The target is a ribosomal protein eL8/eL30/eS12/Gadd45 domain-containing protein from unclassified Candidatus Altiarchaeales.

Target sequence: MKKLTKNLDIMLKTGEALMGSNSVMKRLLTGKAKLVLFTENCPDDIKERVVYYSRLAKTPCHEIKASSLELGSMCKTQYPVSVMAIINQGDSEITELFK

Starting antibody Fv, with heavy (HC) and light (LC) chains each numbered sequentially: VH: QVQLQQSDAELVKPGASVKISCKASGYGVTKRKLHWVKQKPEQGLEWIGYIIIKFELPKYNEKFKGKATLTADKSSSTAYMQLNSLTSEDSAVYFCKMDGEPYWGQGTTLTVSS VL: DIVMTQSQKFMSTSLGNRVSVTCKASQNVEDYVAWFQQKPGQSPKTLIYSATNRYSGVPDRFTGSGSGTDFTLTINNVQSEDLAEYFCQQDELSRWTFGGGTKLEIK

Backbone model:
């Protein structure tokens, strides 16, 4: 996970992201994101909706090998993050990790 | 124990399409990543992509986008890989492999011959 | 793509010996490496995951070691049934790449 953690840190400092299933869903309904990530322990119904709306918005989405607690930690939040959207990758290579 | 059963060997003509199946049985098989791998004699292995059967969520190696289409049937716990516009370069043994399990599918031999 | 290099394509040994199969990653892959065995005419069987962990049923004479870029599969007390090809595989971010394989022959 070091490679993902490093790119998330760069992206959050130089780019833009949304965290949480509600924020990500609203973005997918009204615009585009560069990439959507969801965790292994993301609830199944949320995974299904994220996959569905990402497909409609033609936005790539990926399940990462991490828990919501781990993703929250990588993003330096004080709460678990089960879904996030990359709006602008900034100086990171985060989209290249999931190509 | 997870078990993977692949469809039988195929002999096809250039330009055709083929659909290879991998039926998964066991605990949690629809929620795990099920990978597809190509092995040519004496050329090693190439990762094609994976699918999560429950969500019909495929991911592809860029080299295989347009060549391979990964689909699934949740009700039968079966993954499918369709290969299009077949050439002799597609002749290989194709394996499915469940993430987190030691055993691979038995392999499906594809022969593309005129 | 992360390139996995097995520099030796062939290795020859005698029964009871110890052999080591090496694998080098082009980038740091932490411990996201698996080793698998393929006997002639058979499907592969994964022996080691996360660089060092044996799957249940894999003999303890198979050990994995390494992290980062340098990885080793060691076979102690080589048996006749160990005649096979051995591959390393990286699994960082669920995108797989494979070493070219090392064929183990027994004199």
């Amino acid at each position: 996970m070091k490679k993902l953690t490093k790119n998330l840190d760069i992206m959050l400092k130089t780019g833009e992201a949304l965290m949480g299933s509600n924020s990500v869903m609203k973005r997918l309904l009204t615009g585009k994101a560069k990439l959507v990530l969801f965790t292994e322990n993301c609830p199944d119904d949320i995974k299904e909706r994220v996959v569905y709306y990402s497909r409609l918005a033609k936005t790539p989405c990926h399940e990462i090998k991490a828990s919501s607690l781990e993703l929250g930690s990588m993003c330096k939040t004080q709460y678990p993050v089960s879904v996030m959207a990359i709006i602008n990758q900034g100086d990171s290579e985060i989209t290249e990790l999931f190509k | 124990q997870v078990q993977l059963q692949q469809s039988d060997a195929e002999l096809v003509k250039p330009g055709a399409s083929v659909k290879i199946s991998c039926k998964a049985s066991g605990y949690g098989v629809t929620k795990r990543k099920l990978h597809w791998v190509k092995q040519k004699p004496e050329q090693g292995l190439e990762w094609i992509g994976y699918i999560i059967i429950k969500f019909e969520l495929p991911k592809y190696n860029e080299k295989f986008k347009g060549k391979a289409t990964l689909t699934a049937d949740k009700s039968s716990s079966t993954a499918y890989m369709q290969l299009n516009s077949l050439t002799s370069e597609d002749s290989a043994v194709y394996f499915c492999k469940m993430d987190g399990e030691p055993y691979w599918g038995q392999g499906t031999t594809l022969t593309v011959s005129s | 793509d992360i390139v996995m290099t097995q520099s030796q394509k062939f290795m020859s040994t005698s029964l009871g010996n110890r052999v080591s199969v090496t694998c080098k990653a082009s980038q740091n892959v932490e411990d996201y490496v698996a080793w698998f065995q393929q006997k002639p005419g058979q499907s592969p069987k994964t022996l080691i995951y996360s660089a060092t962990n044996r799957y249940s049923g894999v003999p303890d004479r198979f050990t994995g070691s390494g992290s980062g870029t340098d990885f080793t599969l060691t076979i102690n007390n080589v048996q006749s049934e160990d005649l096979a090809e051995y591959f390393c595989q990286q699994d960082e971010l669920s995108r797989w790449t494979f070493g070219g394989g090392t064929k183990l022959e027994i004199k």

All structures and binding changes here are computed predictions rather than measurements.

In the first trial, asparagine in place of HC Leu57, together with phenylalanine in place of LC Leu93, is likely to be highly detrimental to binding. In the starting design, HC Leu57 rests against target Phe38 and Val51, and LC Leu93 against target Leu97 and Phe98. The variant has no reliable modelled pose. Added polarity at one hydrophobic patch or added bulk at the other could be responsible.

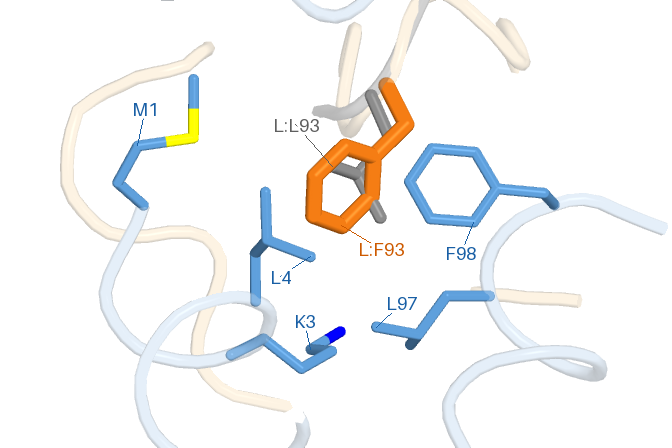
Phenylalanine in place of LC Leu93, overlaid on the earlier pose near target Leu97 and Phe98, with the old side chain gray, the new one orange and target residues blue. Only one of the repeated predictions is pictured each time, with dashes for its possible hydrogen bonds; the discussion ignores those that don't recur across predictions.

The second trial, tyrosine in place of LC Glu30, gives a large predicted loss of affinity. The glutamate lies against target Met1 and Lys2 and hydrogen-bonds to their backbone. With tyrosine, the complex cannot be placed with confidence, suggesting that a bulky neutral ring is a poor substitute for a carboxylate at the target's N-terminus.

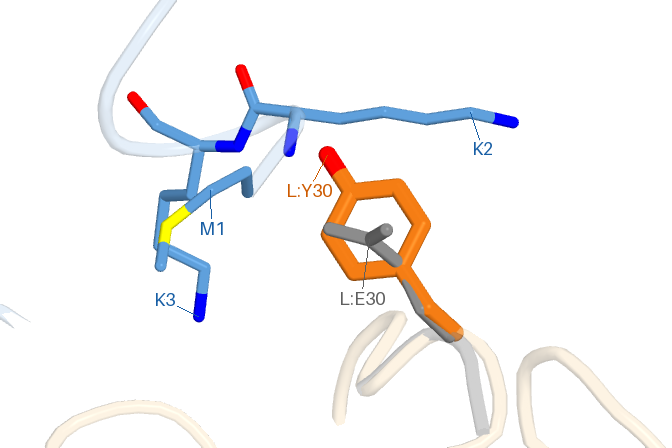
Tyrosine in place of LC Glu30, overlaid on the earlier pose beside target Met1, Lys2 and Lys3.

With lysine in place of LC Glu92, predicted binding worsens sharply. Glu92 packs against target Lys3 and forms a salt bridge with it. Reversing the charge would turn attraction into repulsion, which plausibly explains why no dependable pose emerges.

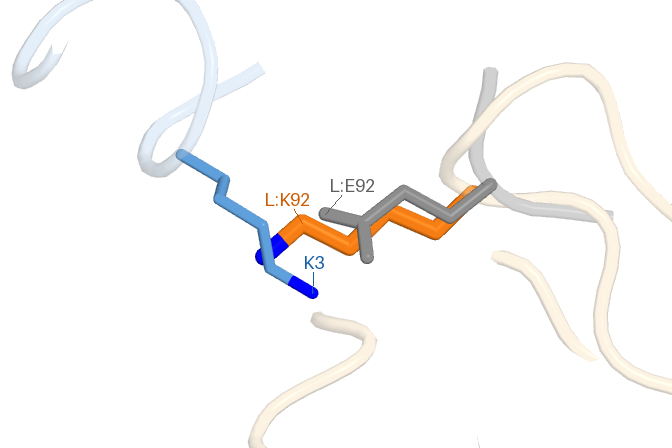
Lysine in place of LC Glu92, overlaid on the earlier pose next to target Lys3.

For threonine in place of HC Phe55 and valine in place of LC Tyr32, the computed verdict is strongly unfavorable. Phe55 covers target Asp44, Lys47 and Glu48 on a helix, while Tyr32 hydrogen-bonds to the backbone of target Met1. Threonine offers less surface and valine has no hydroxyl, so either could account for the variant's uncertain placement.

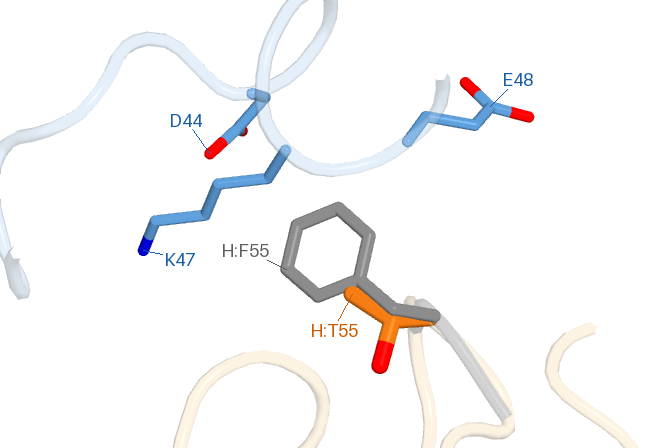
Threonine in place of HC Phe55, overlaid on the earlier pose by target Asp44, Lys47 and Glu48.

Phenylalanine in place of HC Lys33, combined with aspartate in place of LC Glu30, is expected to weaken binding greatly. Lys33 forms both a salt bridge and a backbone hydrogen bond with target Glu63, and a phenyl ring can supply neither. Aspartate keeps its charge but may be too short to reach the backbone of target Met1 and Lys2. No convincing pose results, and the two effects cannot be separated.

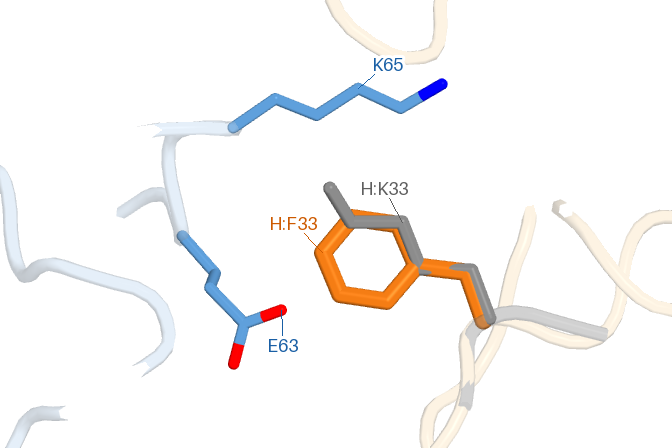
Phenylalanine in place of HC Lys33, overlaid on the earlier pose near target Glu63 and Lys65.

The variant with tyrosine in place of HC Phe55 and glutamate in place of HC Pro58 shows a predicted gain in affinity. Tyrosine keeps the ring against target Lys47 and Glu48 and adds a hydrogen bond to target Asp44. Proline has no lasting target contact, whereas glutamate forms a salt bridge with target Arg55. Either addition may contribute, and both are carried forward in the new running best.

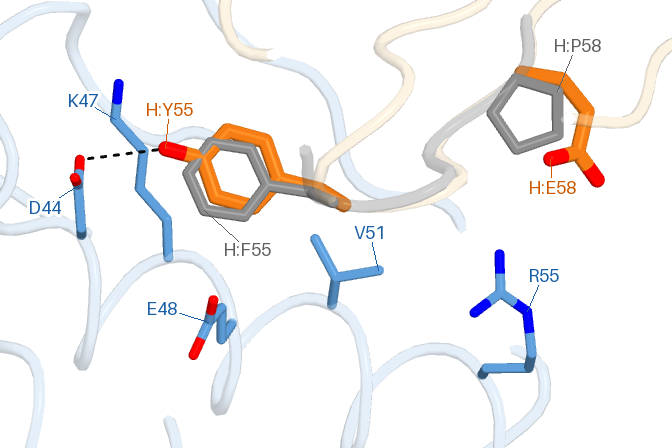
Tyrosine in place of HC Phe55 and glutamate in place of HC Pro58, with target Asp44, Lys47, Glu48 and Arg55.

With asparagine in place of HC Ile52, modelled binding deteriorates markedly. Isoleucine packs against target Glu63, and the variant finds no well-defined pose. Although that neighbor is charged, the position appears to benefit from a nonpolar side chain, perhaps one that fits against the glutamate's methylene groups.

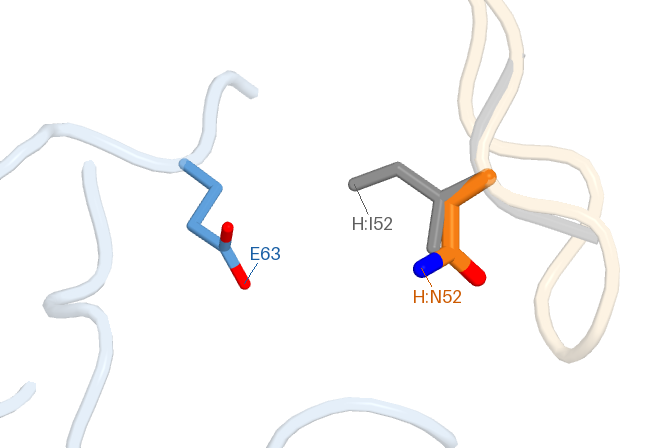
Asparagine in place of HC Ile52, overlaid on the earlier pose beside target Glu63.

The prediction for phenylalanine in place of HC Tyr55 and serine in place of LC Leu93 is unfavorable. Phenylalanine still covers the helix but gives up the hydrogen bond to target Asp44. Serine trades packing against target Leu97 and Phe98 for a hydrogen bond to the backbone of Leu97. Elsewhere, HC Tyr50 loses its contacts with target His62, and HC Asp99 its salt bridge to target Lys65. The new bond seems insufficient to repay these combined losses.

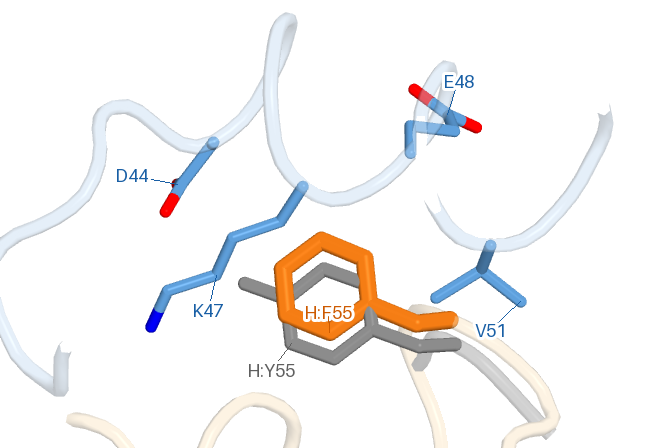
Phenylalanine in place of HC Tyr55, with target Asp44, Lys47, Glu48 and Val51.

Phenylalanine in place of HC Tyr50 is likely to be very damaging to binding relative to the running best. Here the tyrosine packs against target His62 and hydrogen-bonds to it. Removing only the hydroxyl leaves the pose in doubt, which suggests that this polar group matters, whether through that bond or by supporting the antibody's own structure.

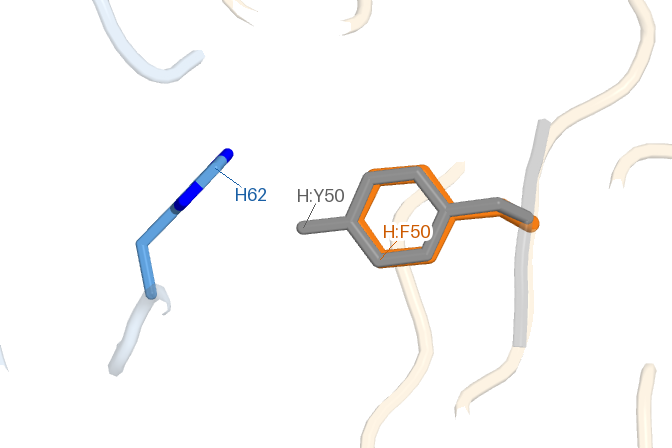
Phenylalanine in place of HC Tyr50, with target His62.

Asparagine in place of HC Tyr55, paired with leucine in place of LC Arg95, brings a steep predicted drop in affinity. Tyr55 provides ring packing and the bond to target Asp44, whereas Arg95 only grazes target Leu97 and Lys99. Losing the ring is the more obvious explanation for the unresolved pose, but the LC substitution may also contribute.

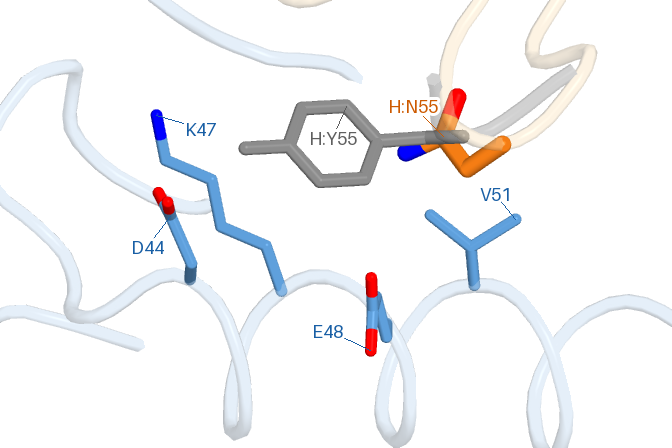
Asparagine in place of HC Tyr55, overlaid on the earlier pose near target Asp44, Lys47 and Glu48.

With arginine in place of HC Lys33, predicted binding improves. In the running best, the lysine only hydrogen-bonds to the backbone of target Glu63. Arginine keeps that bond, forms salt bridges with target Glu40 and Glu63, and packs against target Lys65. HC Tyr55 also gains packing against target Asp44. The broad guanidinium group's reach to two acids apparently outweighs both the like charge of Lys65 and the loss of HC Tyr50's contacts with target His62. Arg33 joins the running best.

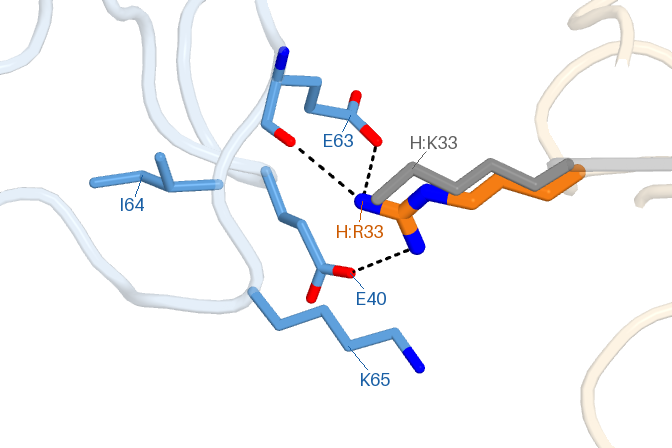
Arginine in place of HC Lys33, with target Glu40, Glu63 and Lys65.

For tryptophan in place of HC Lys59, the computed call is favorable. Lysine hydrogen-bonds to the backbone of target Cys61 and lies against target His62. Tryptophan gives up that bond but contacts both His62 and target Phe98, so its large ring probably suits these aromatic neighbors better. This substitution is also retained.

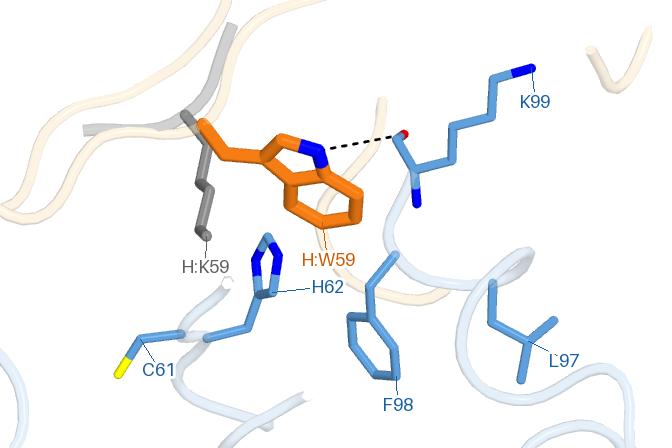
Tryptophan in place of HC Lys59, with target Cys61, His62 and Phe98.

Phenylalanine in place of HC Tyr50, together with tyrosine in place of HC Ile52, is expected to impair binding severely. Tyr50 now makes only marginal contact with target Glu63, while Ile52 still packs against it. The variant cannot be positioned reliably. A ring at position 52 may crowd the site, but Phe50 already fares badly alone in an earlier design, so crowding need not be the cause.

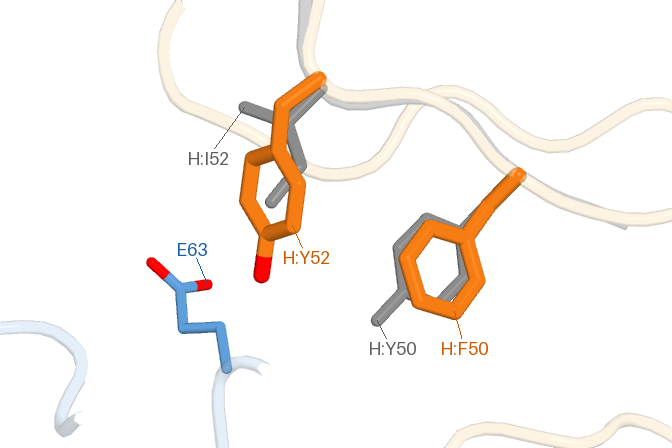
Phenylalanine in place of HC Tyr50 and tyrosine in place of HC Ile52, overlaid on the earlier pose by target Glu63.

Glutamine in place of HC Tyr55 yields a large predicted loss of affinity. Tyrosine lies across target Asp44, Lys47 and Glu48 and hydrogen-bonds to Asp44. Glutamine can also donate hydrogen bonds, yet it supports no credible pose. This single substitution points to a need for the aromatic ring, consistent with the threonine and asparagine variants.

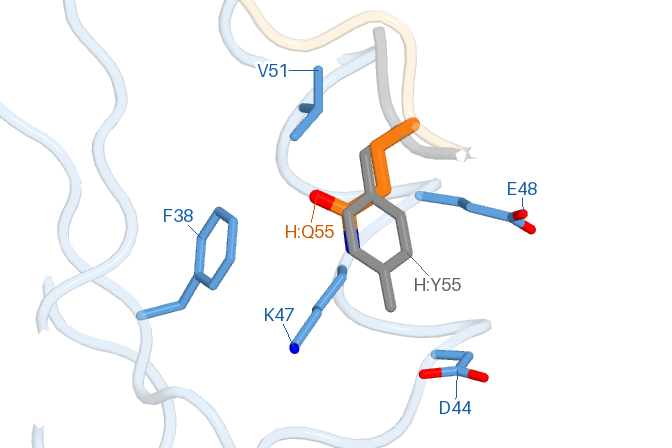
Glutamine in place of HC Tyr55, overlaid on the earlier pose near target Asp44, Lys47 and Glu48.

With asparagine in place of HC Gly28 and glutamate in place of HC Asp99, modelled binding improves. Neither residue at position 28 touches the target consistently. Glu99 preserves aspartate's salt bridge to target Lys65, while LC Asp91 loses its own bridge to that lysine. These contacts do not explain the gain, and neither substitution can be credited alone. Both are kept.

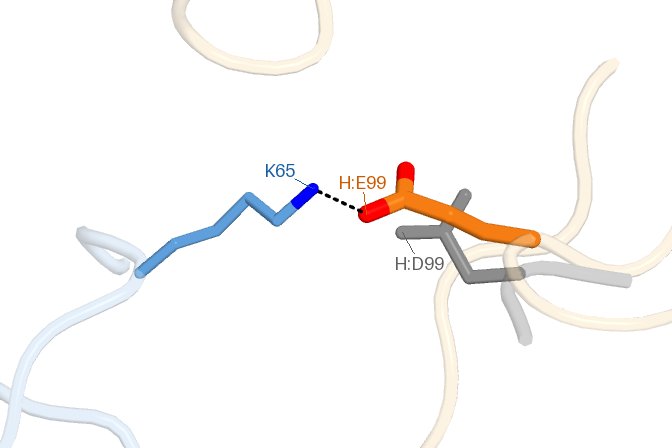
Glutamate in place of HC Asp99, with target Lys65.

This variant is the best overall, with a confidently modelled interface and far better predicted binding than the start. It carries HC Asn28, Arg33, Tyr55, Glu58, Trp59 and Glu99, with the LC unchanged.

Final sequence: VH: QVQLQQSDAELVKPGASVKISCKASGYNVTKRRLHWVKQKPEQGLEWIGYIIIKYELEWYNEKFKGKATLTADKSSSTAYMQLNSLTSEDSAVYFCKMEGEPYWGQGTTLTVSS VL: DIVMTQSQKFMSTSLGNRVSVTCKASQNVEDYVAWFQQKPGQSPKTLIYSATNRYSGVPDRFTGSGSGTDFTLTINNVQSEDLAEYFCQQDELSRWTFGGGTKLEIK

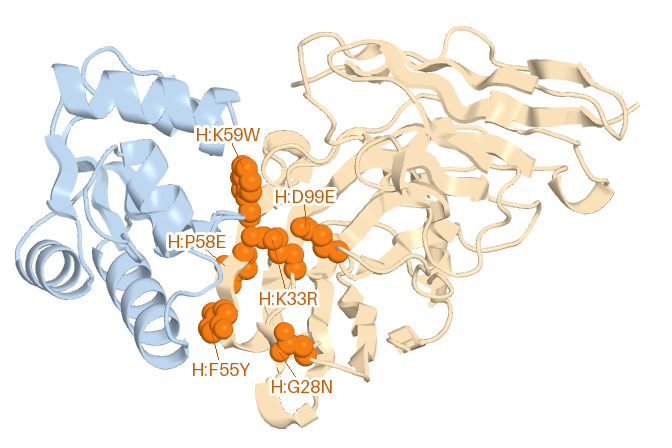
The whole final complex, with the target pale blue, the binder pale orange and side chains that differ from the start as orange spheres.

Against this target, the predictions favor matched charges around a few well-fitted nonpolar contacts. HC arginine at 33 pairs with target Glu40 and Glu63, and HC lysines at 31 and 54 with target Asp44 and Glu48. Glutamates at HC 58, HC 99 and LC 92 meet target Arg55, Lys65 and Lys3, respectively, and another at LC 30 holds the target's N-terminal backbone. Packing calls for an aromatic ring at HC 55, preferably tyrosine, tryptophan at HC 59 against target His62 and Phe98, and isoleucine at HC 52. The leucines at HC 57 and LC 93 seem worth keeping, although they are changed only in combinations. The predictions disfavor a positive charge at LC 92, tyrosine at LC 30, removal of the HC Tyr50 hydroxyl, and polar, nonaromatic replacements at HC 52 or 55.